The target is a transcriptional regulator from Acidithiobacillaceae.

Target sequence: MNLISYLDEFGNSALAQALGVTPSLISQWKTGRRNISPESAIRIERATAGAVTRAELRPDIFGPLHHEPQDRGAA

Starting nanobody, numbered sequentially along its chain: QVQLQESGGGLVMTGGSLRLSCAVSGRTKGIFAYAWFRQAPGKEREFVSGMFVASGYTYSADSVKDRFTISRDKTKNTVYLQMNSLKPEDTAVYYCAATRIVGAEVLTDIEAYAYWGQGTQVTVSS

A model of the two together, with the target as the first chain:
Amino acid sequence: MNLISYLDEFGNSALAQALGVTPSLISQWKTGRRNISPESAIRIERATAGAVTRAELRPDIFGPLHHEPQDRGAA
Amino acid sequence: QVQLQESGGGLVMTGGSLRLSCAVSGRTKGIFAYAWFRQAPGKEREFVSGMFVASGYTYSADSVKDRFTISRDKTKNTVYLQMNSLKPEDTAVYYCAATRIVGAEVLTDIEAYAYWGQGTQVTVSS
Repeated sequence: MNLISYLDEFGNSALAQALGVTPSLISQWKTGRRNISPESAIRIERATAGAVTRAELRPDIFGPLHHEPQDRGAA
Repeated sequence: QVQLQESGGGLVMTGGSLRLSCAVSGRTKGIFAYAWFRQAPGKEREFVSGMFVASGYTYSADSVKDRFTISRDKTKNTVYLQMNSLKPEDTAVYYCAATRIVGAEVLTDIEAYAYWGQGTQVTVSS
């Protein structure tokens, strides 16, 4: 499922706590004000037990037709 | 608050099958996972089988993984445990539990579960 739908169901605070980040960062990811790094995409996928996948969060990097490149500028 | 009510326990012969039900009511939005635990006489409560709500991914303890299957009917808001090929060692009180704590390792962590049913007795005879 996409990140917005996930957060509407399960809340920002629970995911923030699972990741050890602030709810503000979760909100910035939700609204698109901050890019989700490839590393954070992997951590979100793990924390949500696969409900929100790295391919959903970063299709440019992890999508079924892409293998390159990395986005190093995101938090 | 969430309320859980187990049913479907009883006496069954070795090799038999049972399906346990867990009726879930109350504020269920935001539940991350459901699980079944069991407690045999004189033993600690142990994880049996669990599922993540959003993904539908399930995981079962090695001792039951080829015999027990957890499932959920979202429309009835009911969680099931299908138990096949039952053995006397499966004799226990079975508990349904729910958690709002997020994390991949949460599924098997008994301390993560805040909501518990009263339990249903399963007895497997020779």

All structures and changes in binding described here are computed, not measured.

With Phe52→Tyr and Tyr57→Arg, both in CDR2, the binder may well bind more avidly than the starting design. Tyr52 rests against target Ala49, as the phenylalanine did. Tyr57 had no stable contact, whereas Arg57 hydrogen-bonds to the backbone of that same loop residue. A long, flexible donor suits an exposed backbone, so this bond plausibly helps, though neither mutation is tested alone. This mutant becomes the baseline.

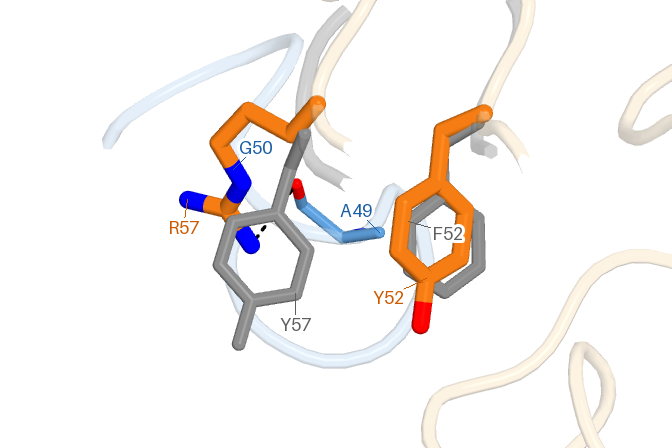
Phe52→Tyr and Tyr57→Arg beside target Ala49 and Gly50, with old side chains gray, new ones orange and target residues blue. Here and below, any dashes link polar atoms that lie close in one sampled model; the description keeps to bonds found in a majority of the models.

Val102→Ala, in CDR3, leaves the predicted hold on the target far tighter. Valine pressed against the target's helical Ala14, Ala18 and Ala47; alanine only brushes these and Tyr6. Lighter contact can be an advantage: the branched valine probably crowds this spot, while a lone methyl lets the loop settle. Ala102 joins the baseline.

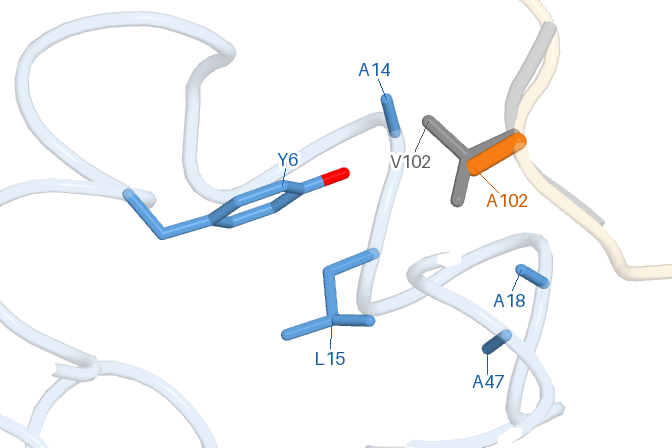
Val102→Ala among target Tyr6, Ala14, Leu15, Ala18 and Ala47.

With Gly30→Trp, Phe32→Met, Val53→Glu and Arg100→Tyr, the modelled hold loosens sharply. The mutant has no reliable pose, so only the old contacts can guide us. In CDR1, Gly30 bonded backbone to backbone with target Glu9 and Phe32 lay against Thr48, while Val53 met the target's Phe10 and Arg100 grazed its Ala14. Bulk at the glycine or charge beside the aromatic ring could each be costly. The baseline stays.

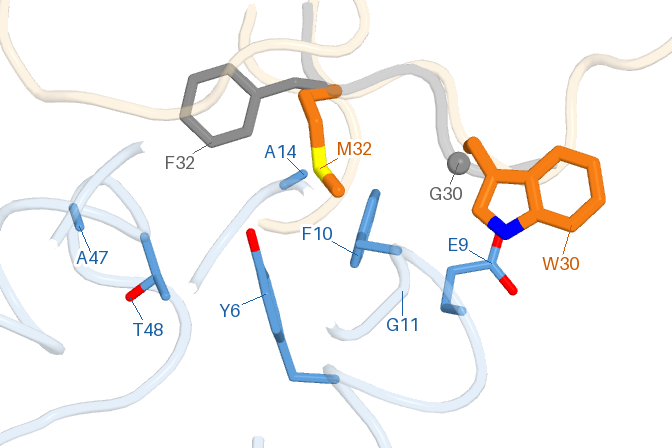
Phe32→Met and Gly30→Trp laid onto the baseline pose, near target Glu9, Phe10 and Thr48.

After Val53→Tyr, Arg57→Tyr, Arg100→His and Gly103→Arg, the predicted affinity is much lower. No dependable pose emerges, and the mutant is dropped. It removes the arginine that bonded to target Ala49 and enlarges the residue facing Phe10. It also puts a long side chain on Gly103, whose backbone hydrogen-bonded to that of target Ala47, an approach that may leave little spare room.

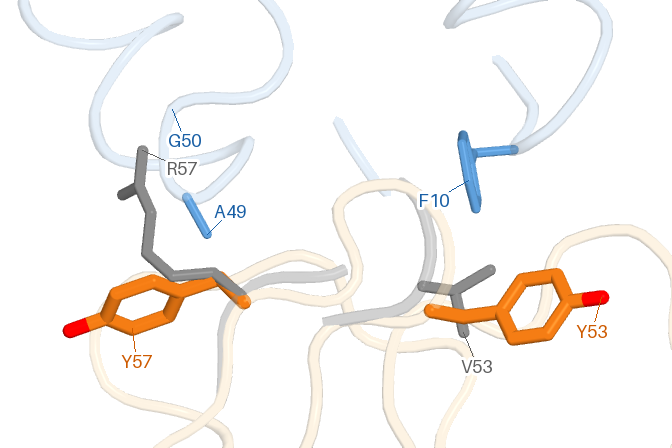
Arg57→Tyr and Val53→Tyr laid onto the baseline pose, near target Phe10, Ala49 and Gly50.

Relative to the baseline, Ala102→Gly is predicted to strongly disfavor complex formation. The light contacts with target Tyr6, Ala14 and Ala18 vanish, leaving only a touch on Ala47. Glycine probably leaves a small nonpolar hollow unfilled and makes the loop floppier. With valine apparently too large and glycine too small, alanine is kept.

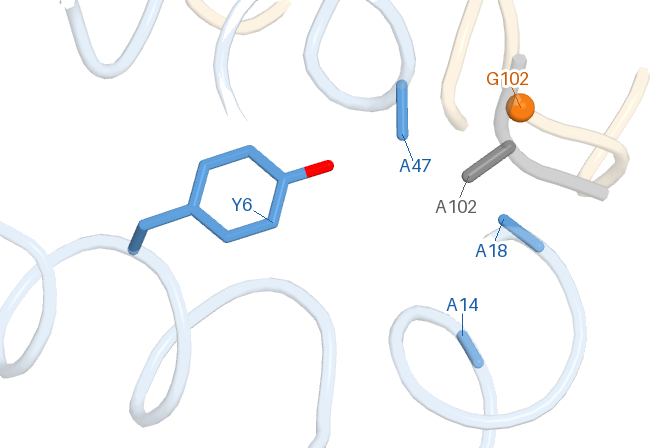
Ala102→Gly among target Tyr6, Ala14, Ala18 and Ala47.

With Phe32→Tyr and Ser55→Leu, the binder is expected to bind far less avidly. Phe32 lay against target Thr48, whereas Tyr32 hydrogen-bonds to the backbone of Ala47. Ser55 skimmed target Ala49, and Leu55 leans on Ala51. Meanwhile, the binder's Gly103 loses its backbone bond to Ala47. The new hydroxyl may displace CDR3 from its partner, although the leucine could share the blame. A new hydrogen bond has to be weighed against whatever is lost around it. Neither mutation is retained.

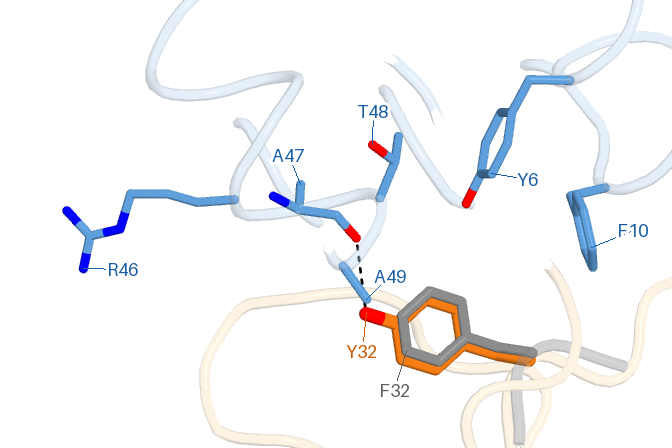
Phe32→Tyr near target Phe10, Ala47 and Thr48.

Gly30→Ile, Val53→Leu, Ala54→Asp and Gly103→Tyr leave the computed hold much looser. The complex cannot be placed with confidence. Both glycines made backbone bonds, to target Glu9 and Ala47 respectively, and both now carry bulky groups. Val53 met target Phe10, and Ala54 nestled against Tyr6 and Phe10, an aromatic patch likely to be a poor home for a carboxylate. The baseline stands.

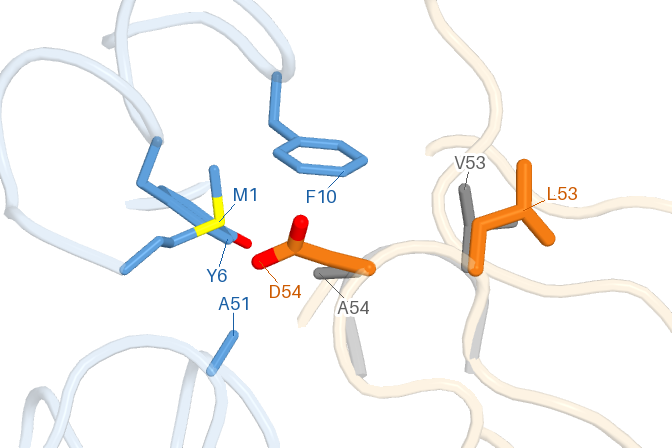
Ala54→Asp and Val53→Leu laid onto the baseline pose, near target Met1, Tyr6 and Phe10.

With Gly30→Lys, Phe32→Asn, Gly103→Ser and Ala104→Val, the predicted hold weakens greatly. No trustworthy pose remains, and the mutant is set aside. Asparagine cannot supply the broad nonpolar face that Phe32 offered target Thr48, and valine adds branching where Ala104 already pressed on target Arg46. Both bonding glycines are also replaced, so the damage cannot be assigned to one site.

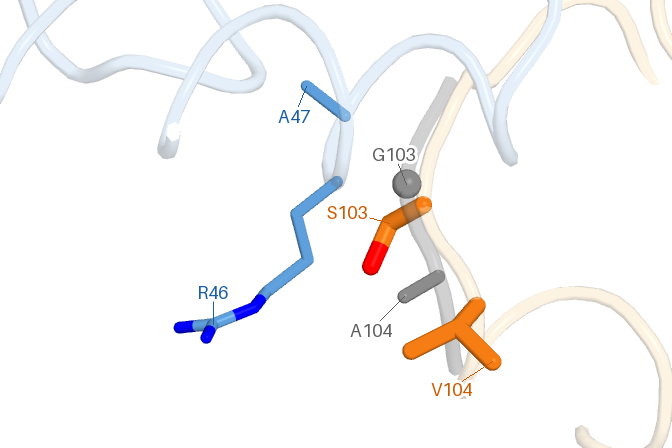
Ala104→Val and Gly103→Ser laid onto the baseline pose, beside target Arg46 and Ala47.

After Lys29→Tyr, Tyr52→Thr, Val53→Phe and Gly103→Trp, the modelled affinity is far lower. The binding mode becomes uncertain. Lys29, in CDR1, hydrogen-bonded to the backbone of target Asp8 and lay along Glu9, an acidic stretch that suits a positive charge. Threonine removes the ring from target Ala49, phenylalanine adds bulk against Phe10, and tryptophan may obstruct the approach to Ala47. None is carried forward.

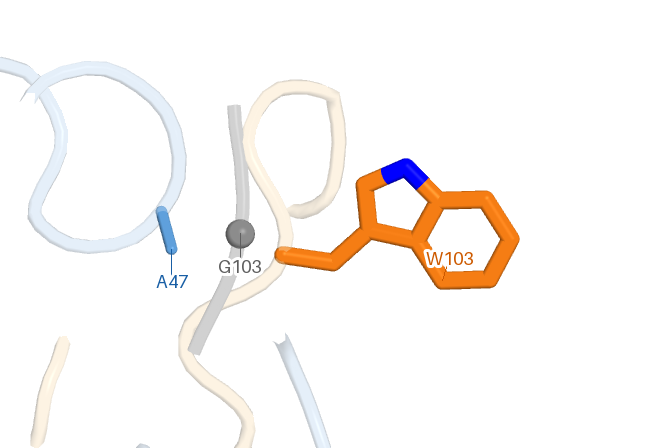
Gly103→Trp laid onto the baseline pose, beside target Ala47.

Against the baseline, Val53→Thr, Arg100→Lys, Ala104→Gly and Ala112→Lys seem, in the prediction, to favor complex formation. Ala104 pressed on target Arg46, whereas Gly104 forms a backbone-to-backbone hydrogen bond with it. Losing the methyl may let CDR3 draw closer to the end of that helix. Thr53 touches target Phe10 more lightly than valine did, Lys100 grazes Ala14 as arginine did, and position 112 makes no stable contact either way. The new bond is an attractive explanation, but it is not isolated. All four mutations enter the baseline.

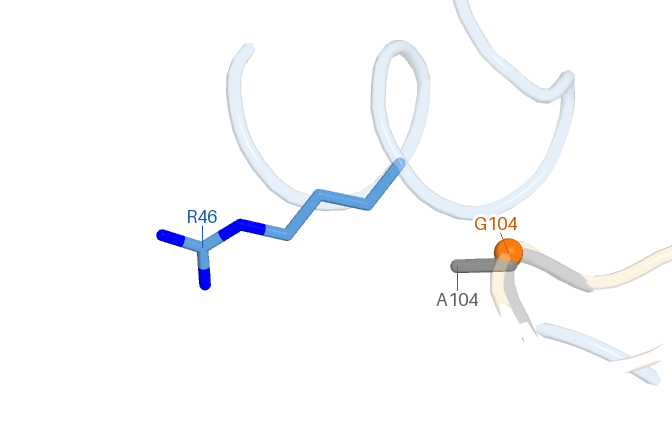
Ala104→Gly beside target Arg46.

With Ile31→Val, Tyr52→Asp, Gly103→Tyr and Gly104→Ser, the binder is predicted to bind much less avidly. It finds no convincing pose. Ile31 only brushed target Phe10, so shortening it looks mild. The other mutations swap the ring on target Ala49 for a charge and add side chains to the glycines bonded to Ala47 and Arg46, any of which could upset the fit. The baseline is unchanged.

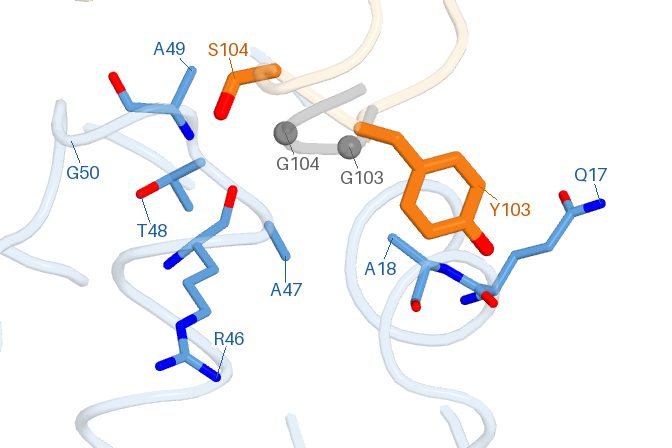
Gly103→Tyr and Gly104→Ser laid onto the baseline pose, near target Arg46, Ala47 and Thr48.

Lys100→Arg and Gly103→Pro leave the expected hold far looser. Position 100 loses its faint touch on target Ala14, and position 103 its bond to Ala47. The binder's Gly104 also lets go of Arg46, while Phe32 moves from Thr48 to Phe10. New contacts, from Ser55 to target Ala51 and from the Gly30 backbone to Glu9, evidently do not compensate. Proline is the likelier cause, since it has no amide hydrogen and restricts the loop's shape, and earlier baselines tolerated Arg100. The pair is discarded.

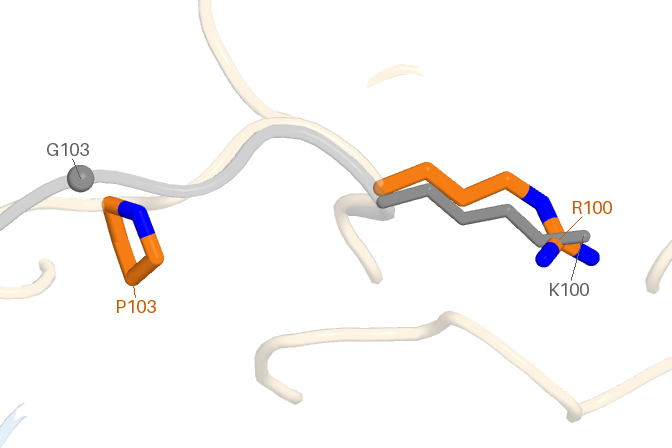
Gly103→Pro and Lys100→Arg with the old binder laid onto the new pose, where no target residue is close enough to be drawn.

With Phe32→Leu, Thr53→Ile, Ala102→Ser and Gly104→Ser, the computed hold slackens markedly. No pose is well supported, even though these look like modest substitutions. Leucine removes the flat ring from target Thr48, and isoleucine adds bulk beside Phe10. The serines bring a hydroxyl to the nonpolar spot by target Ala14 and Ala18, and a side chain to the glycine bonded to Arg46. Several small mismatches may add up, and the baseline remains.

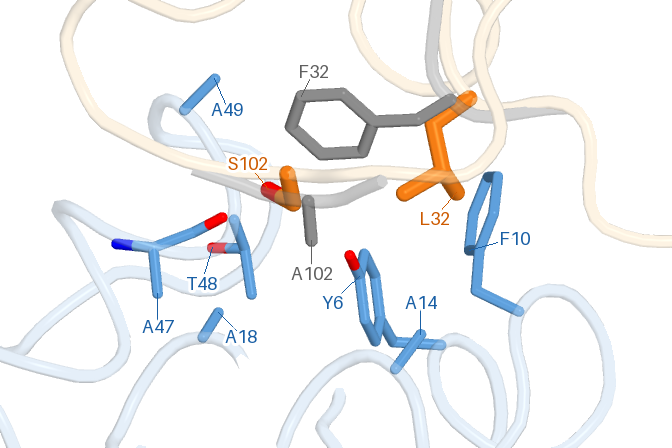
Ala102→Ser and Phe32→Leu laid onto the baseline pose, near target Ala14, Ala18 and Thr48.

After Ile31→Phe, Thr53→Lys, Ala102→Leu and Gly103→Val, the predicted affinity drops steeply. The model settles on no credible arrangement. Every mutation adds bulk: Ile31 and Thr53 lightly touched target Phe10, Ala102 sat by Ala14 and Ala18, and Gly103 bonded to Ala47. Crowding is a reasonable guess, especially as valine already seemed too large at 102. These mutations are left behind.

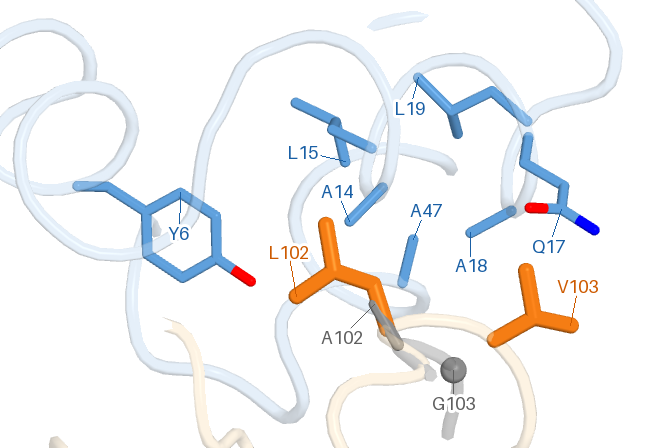
Ala102→Leu and Gly103→Val laid onto the baseline pose, near target Ala14, Ala18 and Ala47.

Compared with the baseline, Lys29→Asn, Gly30→Tyr, Phe32→Ala and Tyr52→Ile appear in the model to work heavily against complex formation. The pose is again unresolved. The binder gives up its positive charge by target Asp8, enlarges the glycine bonded to Glu9, and loses the rings on Thr48 and Ala49. This probably weakens CDR1 and CDR2 contacts together, and the baseline is kept.

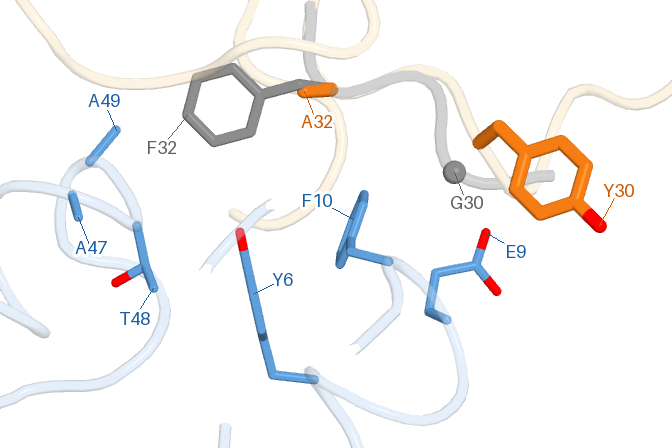
Phe32→Ala and Gly30→Tyr laid onto the baseline pose, near target Glu9, Phe10 and Thr48.

With Lys29→Asn, Gly30→Tyr, Phe32→Trp and Ala102→Trp, the binder may well bind far less avidly. No reliable pose is found. The changes facing target Asp8 and Glu9 recur, now with larger rings in place of Phe32 on Thr48 and Ala102 by Ala14 and Ala18. Tryptophan seems especially hard to fit at 102, though its effect cannot be separated from the rest. The mutant is not adopted.

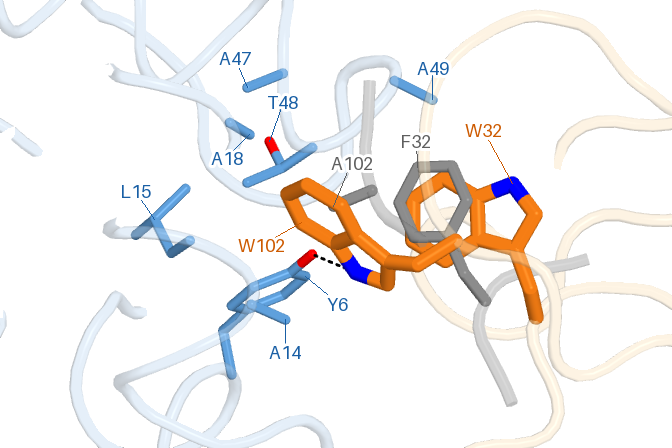
Ala102→Trp and Phe32→Trp near target Tyr6, Ala14, Ala18 and Thr48.

The best design is therefore the baseline carrying Phe52→Tyr, Val53→Thr, Tyr57→Arg, Arg100→Lys, Val102→Ala, Ala104→Gly and Ala112→Lys. It is predicted to bind far better than the start, with a confidently modelled interface.

Final sequence: QVQLQESGGGLVMTGGSLRLSCAVSGRTKGIFAYAWFRQAPGKEREFVSGMYTASGRTYSADSVKDRFTISRDKTKNTVYLQMNSLKPEDTAVYYCAATKIAGGEVLTDIEKYAYWGQGTQVTVSS

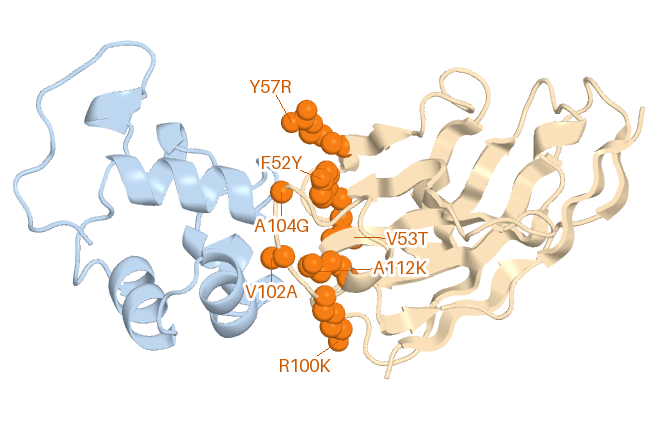
The final complex, with the target pale blue, the binder pale orange and side chains that differ from the start as orange spheres.

The predictions favor a binder that brings its backbone close to this target. Binder Gly30, Gly103 and Gly104 bond to the backbones of target Glu9, Ala47 and Arg46, and Lys29 reaches Asp8 and Glu9. Aromatic Phe32 and Tyr52 cover target Thr48 and Ala49, while small Ala54 meets Phe10. Arg57 arrived with a gain, but its bond to Ala49 is not among the final design's main contacts. The clearest preference is at binder position 102, where alanine far outperforms both valine and glycine.

The predictions argue against adding side chains to the bonding glycines, replacing Phe32, removing the ring at 52, or placing bulk or charge against target Phe10. These warnings come from combined mutations, so they are less certain for any single position.